# A two-helix minibinder against a LytTr domain from Eubacterium

A phenylalanine carried on a loop is the most distinctive residue of this site on the LytTr DNA-binding domain-containing protein from Eubacterium. The rest of the site takes in neighbouring strands, a helix and the end of the chain. An 88-residue minibinder was altered against this surface, and each variant was compared with the working design, the best found up to that point. All structures and binding effects described here were computed, and however plausible, they remain predictions.

Target sequence: MKIRLAISDEHMEEVIQLLESKGIEIDDDAEYTLIQNNKYVEHITTKNEKTGEKAYISVDEILYIESFGHQIEIRTNDGLYLGKDPLYQLEGMLEPKKFTRISKSVIVANAKIKQINPSFAMKFTLIMVDGKKLEVTRGYYYSFKNVFHI

Starting binder sequence: GKEEIRRQIEEVEAQIIALNEEYKGPVAVMYAKYKEFVAENGPDGAASGKMTLWKSKYAAEDAEMDRIEAQMEPLMAILERLEAELAQ

Folding the sequences together gives this model.
Amino acid sequence: MKIRLAISDEHMEEVIQLLESKGIEIDDDAEYTLIQNNKYVEHITTKNEKTGEKAYISVDEILYIESFGHQIEIRTNDGLYLGKDPLYQLEGMLEPKKFTRISKSVIVANAKIKQINPSFAMKFTLIMVDGKKLEVTRGYYYSFKNVFHI
Amino acid sequence: GKEEIRRQIEEVEAQIIALNEEYKGPVAVMYAKYKEFVAENGPDGAASGKMTLWKSKYAAEDAEMDRIEAQMEPLMAILERLEAELAQ
Repeated sequence: MKIRLAISDEHMEEVIQLLESKGIEIDDDAEYTLIQNNKYVEHITTKNEKTGEKAYISVDEILYIESFGHQIEIRTNDGLYLGKDPLYQLEGMLEPKKFTRISKSVIVANAKIKQINPSFAMKFTLIMVDGKKLEVTRGYYYSFKNVFHI
Repeated sequence: GKEEIRRQIEEVEAQIIALNEEYKGPVAVMYAKYKEFVAENGPDGAASGKMTLWKSKYAAEDAEMDRIEAQMEPLMAILERLEAELAQ
């Protein structure tokens, strides 16, 4: 049986040793993912979009995460990465004081928002530090306002 | 008919646009202050009682945003009703 890990760095070695002692192989492409309850991750398993190489991205490098159908794109200053975790799992894995879901398809890093502009019909348009424009949709309007005190 | 509904939608939309233009000012002020606060106190500070005390300094901006939102919400409800009527 193969498992991919989406857990905090704190217990990573201990969990790997335990799972391997039970004959479970750790595989970044495994069908099943072990997720840690009540803890946030410091890194996310990804794939570099251009090279295809595996990459463990520090959450501090993330600008924003976008979902396009079943594909998860993670934008950093160093490039674009493809995520292995669905957006709803990423939302639970990332610290809510550092990351905010702004629509069904987008999570932003709070510290990487350059500008917040109100837009039509109780929405916001965000300008990210890399110039990307992202929309806070109406379903996320009030939660977004609470995070940023606007 | 549907022509009258479209005219009413345009009138409501124009009012929403005007309120949105008013909203831009206080949002820009508050976000600039939020960024200053977080730069000084870190993201942990933003989730603390320090942010509440800090924000109390901007009661005028808060009141303006609250006034605009209170005017915006009934217009949004009217717009949603009119759009539903047009779709029938």

The binder's first helix ran from target F120 past P118 to I116 and F148. Its connecting loop lay beside target K97, and its second helix returned past H149, I150, K145, Y142 and M122.

## The first helix and the target's strands

The first variant combined Y31W and M51L. Binder Y31 had rested against target I113, Q115, I116 and F148 and hydrogen-bonded to the I113 backbone, while M51, on the second helix, touched target H149. Predicted binding was greatly reduced, and the binder could not be placed reliably. Tryptophan may have been too bulky, but the two changes could not be separated.

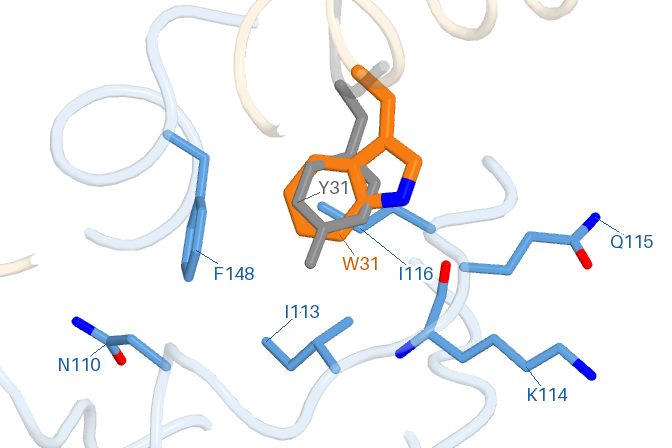
Y31W laid onto the earlier design's pose near target I113, Q115, I116 and F148, with the old side chain gray, the new one orange and target residues blue. The close-ups each come from a single predicted structure, whose polar contacts are dashed; only those that persist from model to model count as bonds in the text.

K24Y replaced a first-helix lysine that lay against target P118. This variant showed greatly reduced predicted binding and had no dependable pose. A rigid ring perhaps could not fit where a flexible chain had bent around the proline.

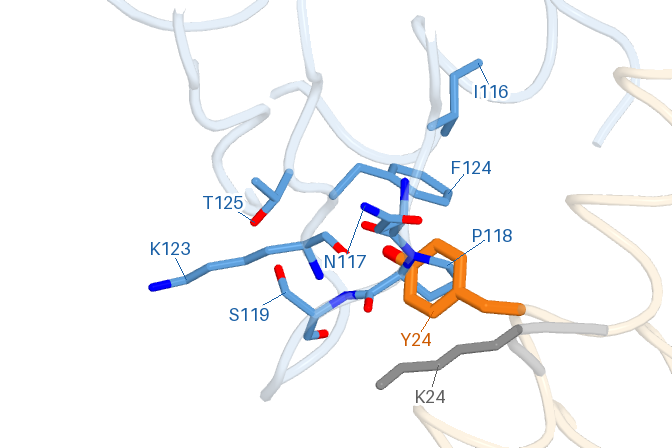
K24Y laid onto the earlier design's pose near target I116, P118 and F124.

## The edges of the site

D62K reversed the charge of a second-helix residue that had no consistent contact with the target. Predicted binding improved, and the change was kept. The lysine reached target I150, and binder W54 came to rest on target H149. The added nonpolar contact presumably outweighed the cost of bringing a positive charge near target K145.

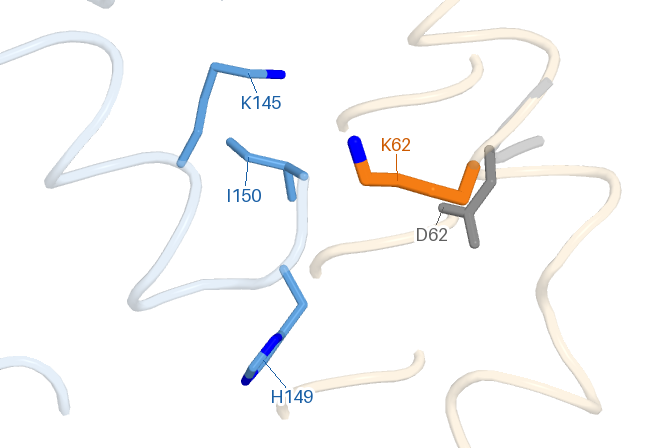
D62K with target K145, H149 and I150.

Early in the first helix, E13I replaced a glutamate that leaned on target F120. Predicted binding was unchanged, so the glutamate stayed. Isoleucine touched the same ring, which suggested that the glutamate's carbon atoms already supplied enough contact.

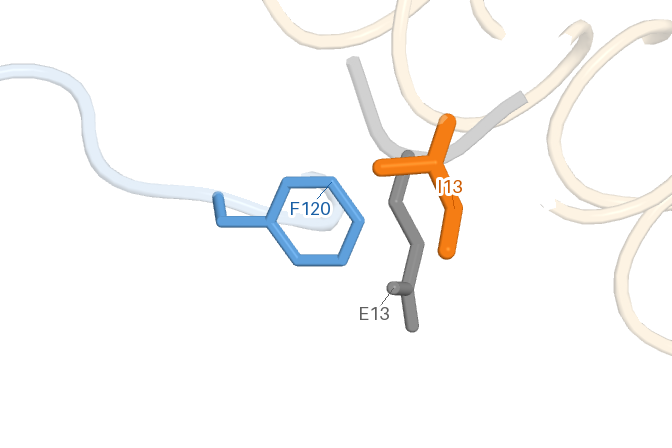
E13I beside target F120.

In the binder's loop, P43L removed a proline that only grazed target K97. The result was improved predicted binding, and the variant became the working design. Leucine lay along target K97 and K98. Elsewhere, binder M30 and the K55 backbone engaged target H149 as Y34 and M51 left it. Removing the proline's backbone constraint may have let the binder settle differently.

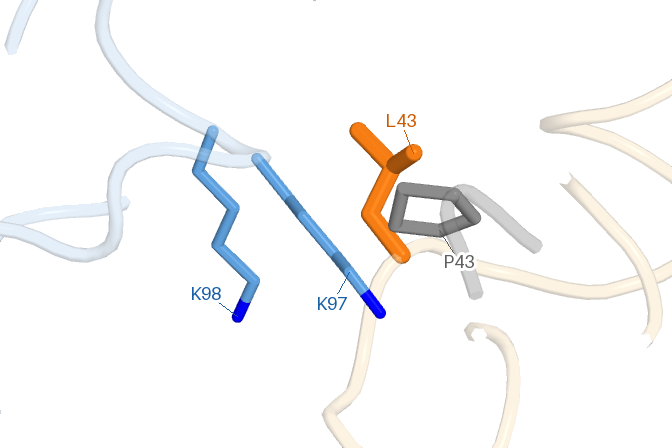
P43L with target K97 and K98.

## Both helices along the length of the site

M30G and E73F were made together. Binder M30 had covered target H149 and I150, and E73 had touched M122 and hydrogen-bonded to Y142. Predicted binding was sharply reduced. Glycine scarcely reached I150, and phenylalanine made only a glancing contact with M122. Either loss could have been responsible, as could glycine's tendency to destabilize a helix.

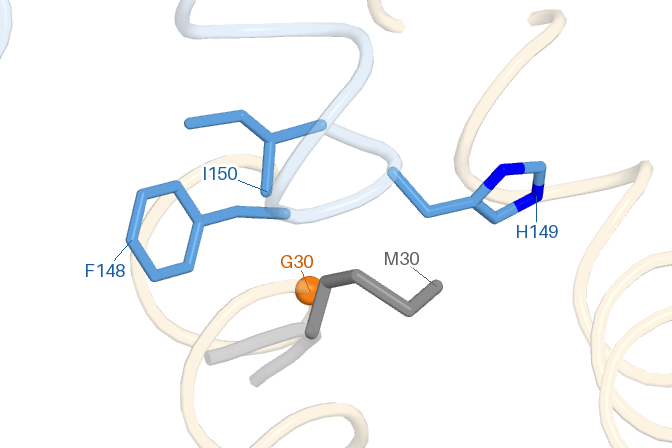
M30G with target F148, H149 and I150.

Another variant paired E13P, at the contact with target F120, with K35R, where the lysine only brushed target K114. The pair reduced predicted binding. Proline still met F120, and arginine made little contact with I113 or K114. Proline within a helix was the likelier cause, since it lacks a backbone hydrogen-bond donor, but neither change was tested alone.

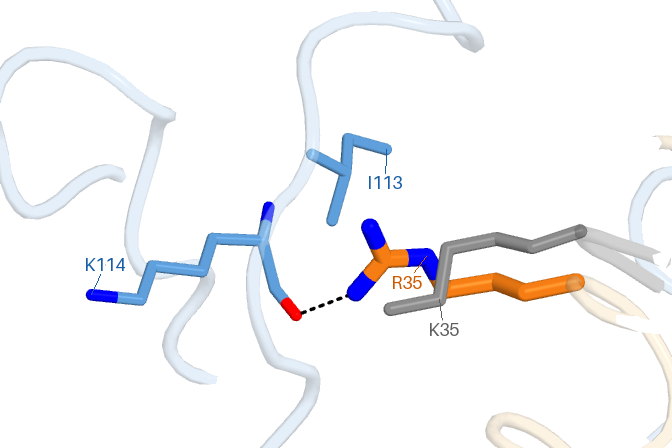
K35R near target I113 and K114.

Y31F and E69D each trimmed a side chain. Binder Y31 had touched target I113, I116 and F148 and bonded to the I113 backbone. On the second helix, E69 had touched M122, hydrogen-bonded to Y142 and formed a salt bridge with K145. Predicted binding improved, and both changes were carried forward. F31 gave up the hydrogen bond but kept the packing and added Q115, while D69 retained the salt bridge and bonded to Y141 instead. A plain ring may suit the largely nonpolar hollow around position 31, although this variant could not divide the credit.

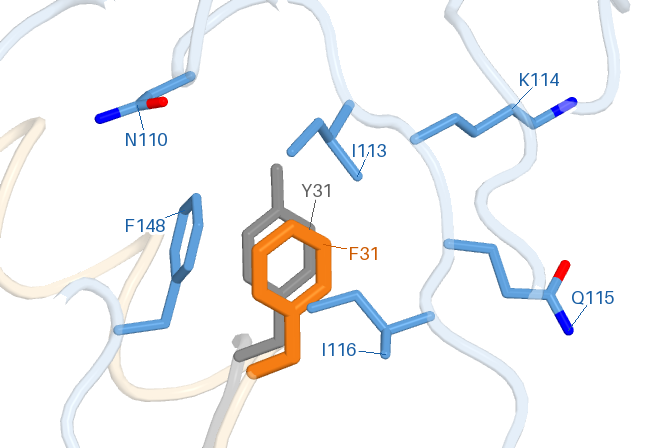
Y31F with target I113, Q115, I116 and F148.

D69E then restored the glutamate, alongside M76V. Binder D69 had engaged target M122, Y141 and K145, and M76 had touched A121, M122 and R138. Predicted binding was essentially unchanged, and neither change was adopted. E69 bonded to Y142 without the salt bridge, and V76 lost R138. Either acid thus seemed acceptable, which hinted that Y31F had contributed more to the preceding gain.

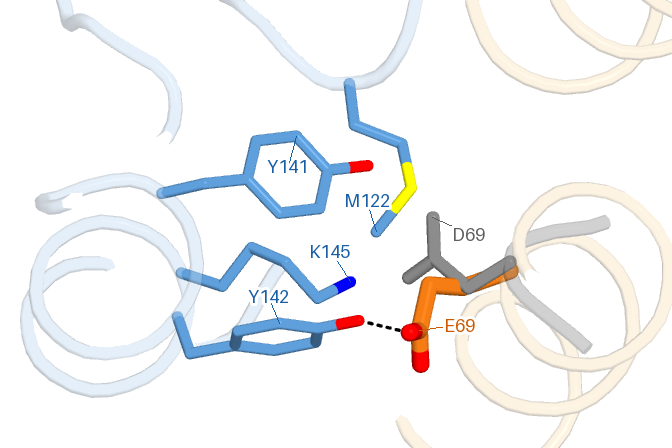
D69E with target M122, Y141, Y142 and K145.

F31L replaced the ring that sat against target I113, Q115, I116 and F148, and was paired with K55H, at a second-helix contact with target H149. A large reduction in predicted binding followed. Leucine no longer reached I113, and although histidine still met H149, binder W54 did not. Poorer filling of the hollow was plausible, but K55H may have contributed.

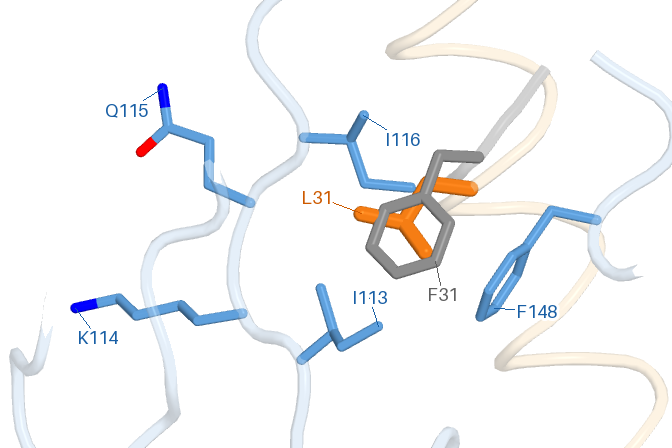
F31L with target I113, Q115, I116 and F148.

## The binder's loop and the hollow by target I116

D44E lengthened a loop residue that was by then only just in contact with target K97. It left predicted binding unchanged and was not kept. The glutamate formed a salt bridge with K97, but the backbone bond between binder L43 and K97 disappeared. Exposed salt bridges often add little, because water competes for both charges.

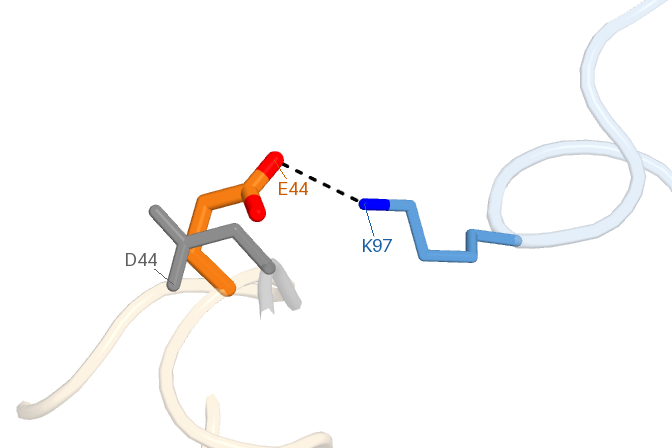
D44E with target K97.

L43F enlarged the neighbouring residue, which lay against target K97 and bonded to it through the backbone. Again predicted binding was unchanged, and leucine remained. The ring spread across target K97, K98, N110 and A111 but lost the backbone bond. More contact at this edge apparently brought no net benefit.

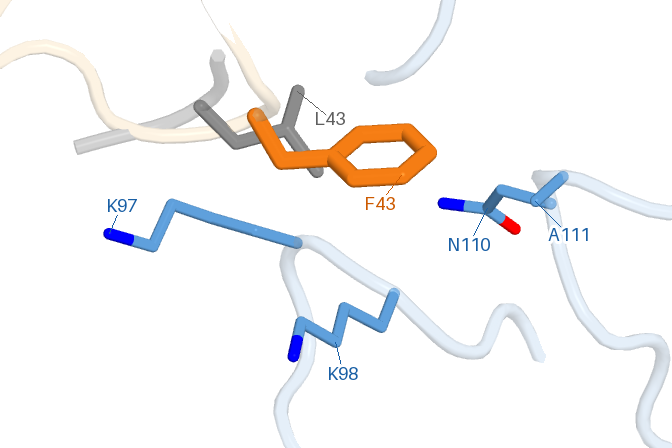
L43F with target K97, K98, N110 and A111.

F31V, made alone, shrank the side chain that touched target I113, Q115, I116 and F148. Predicted binding was reduced. Valine kept only I116 from that group and picked up I150, while binder L43 and L79 lost their contacts at opposite ends of the site. The short side chain probably left the hollow underfilled and loosened the wider fit.

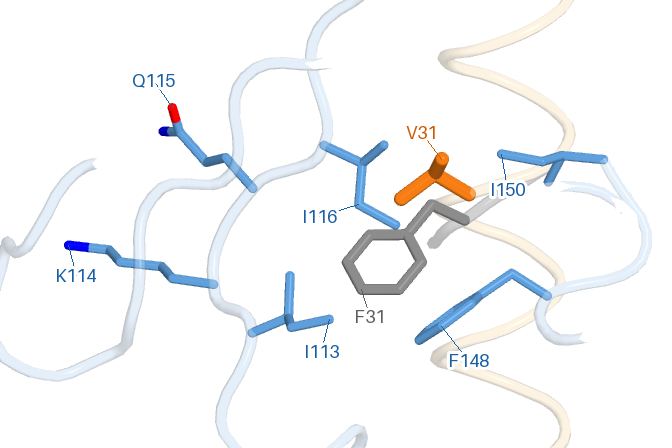
F31V with target I113, Q115, I116, F148 and I150.

L43E put an acid in place of the leucine lying against target K97. With predicted binding unchanged, the working design stood. The glutamate hardly met K97, which paired with binder D44 instead. Since leucine, phenylalanine and glutamate fared alike, the earlier gain probably came from losing proline rather than from any particular packing.

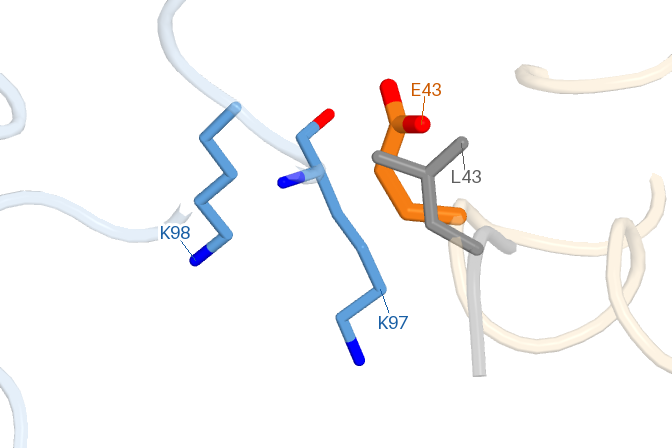
L43E near target K97 and K98.

## The F120 loop and the contacts near the target's C-terminus

E13K reversed the charge beside target F120, and M76V shortened the residue touching target A121, M122 and R138. Predicted binding remained unchanged, and both changes were set aside. Each new residue kept its predecessor's contacts, suggesting that neither the charge at position 13 nor the length at 76 mattered much.

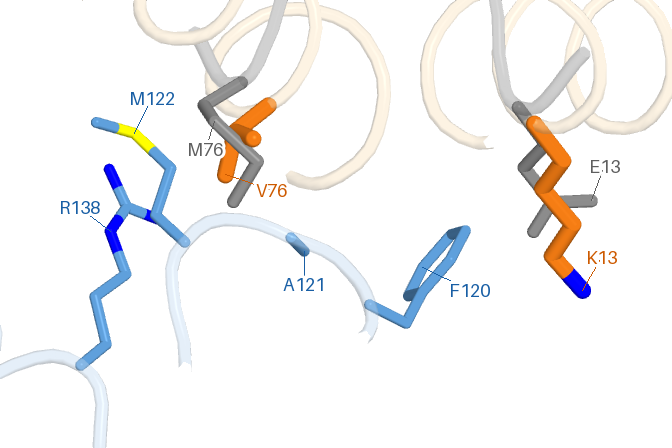
M76V and E13K with target F120, A121, M122 and R138.

M30Y replaced the first-helix methionine resting on target I150. This single change greatly reduced predicted binding. Tyrosine still touched I150, but the binder lost the contacts of L43 with target K97, W54 with H149 and D69 with M122. The stiff ring may have shifted the binder where methionine had been able to adapt.

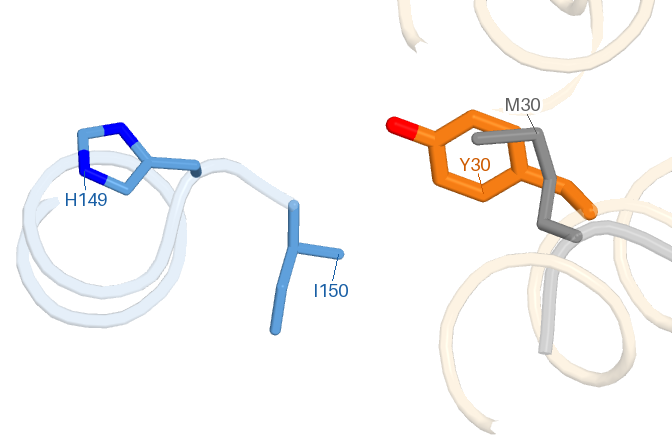
M30Y near target H149 and I150, with the old binder laid onto the new pose.

E13L was combined with M72I, at contacts with target F120 and M122 respectively. The variant's predicted binding was unchanged, and it was not retained. Both contacts persisted, while gains and losses elsewhere apparently balanced. These positions seemed to accept other aliphatic shapes.

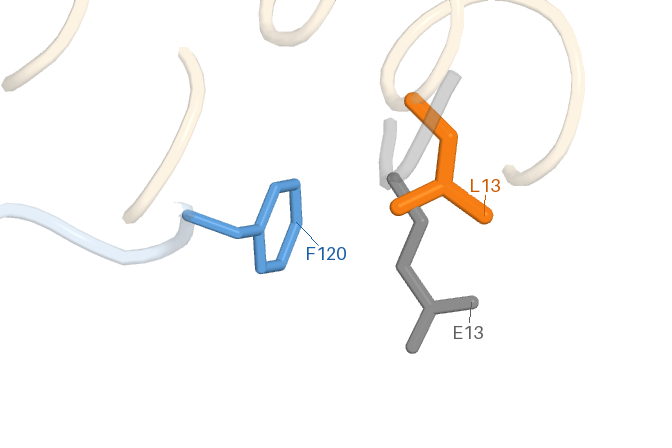
E13L beside target F120.

F31E exchanged the ring against target I113, Q115, I116 and F148 for an acid. Predicted binding was severely reduced. Glutamate hydrogen-bonded to the I116 backbone and still touched Q115 and I116, but lost I113 and F148. That bond probably could not repay the lost packing and the cost of placing a charge in nonpolar surroundings.

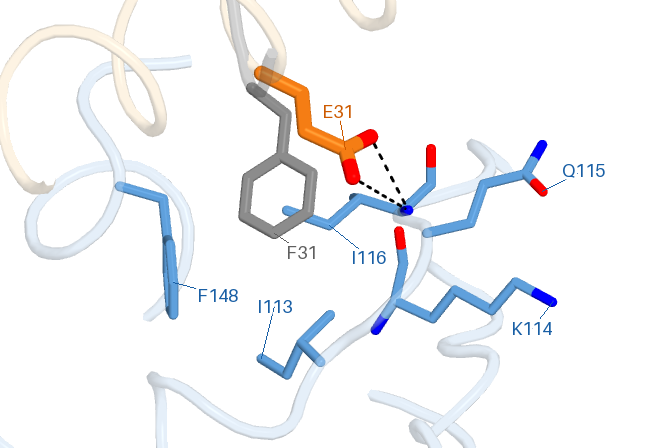
F31E with target I113, Q115, I116 and F148.

## The interface as a whole

The best design carried D62K, P43L, Y31F and E69D. Its predicted binding was much improved over the start, and its interface was modelled with confidence.

Final binder sequence: GKEEIRRQIEEVEAQIIALNEEYKGPVAVMFAKYKEFVAENGLDGAASGKMTLWKSKYAAEKAEMDRIDAQMEPLMAILERLEAELAQ

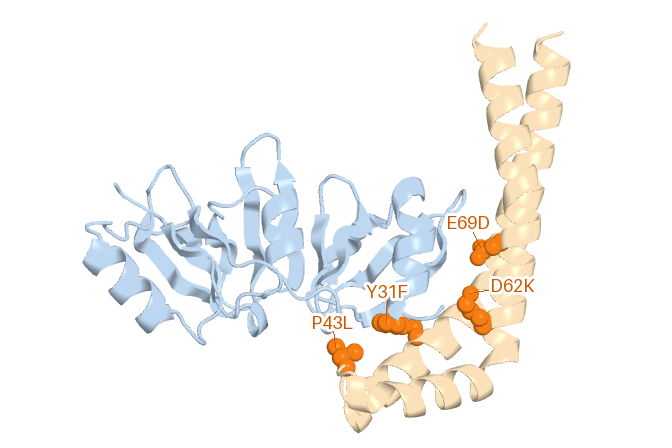
The final complex, with the target pale blue, the binder pale orange and the side chains that differ from the start as orange spheres.

The predictions favored a phenylalanine at binder position 31, filling the hollow formed by target I113, Q115, I116 and F148. Valine and glutamate fared worse there, as did variants containing leucine or tryptophan. They also favored flexible chains at 24 and 30, against target P118 and I150, a lysine at 62 reaching I150, and a residue other than proline at 43. Either acid served at 69 near the target's tyrosines, while positions 13, 72 and 76 tolerated several side chains.

Binder I16, I17 and L79 on target F120, Y23 bonding to Y141 and K145, and E80 paired with R138 belonged to both the starting and final interfaces, but were never varied. On the modelled evidence, a binder should avoid tyrosine at 24 or 30, a small or charged residue at 31 and, less certainly, proline or glycine within the first helix.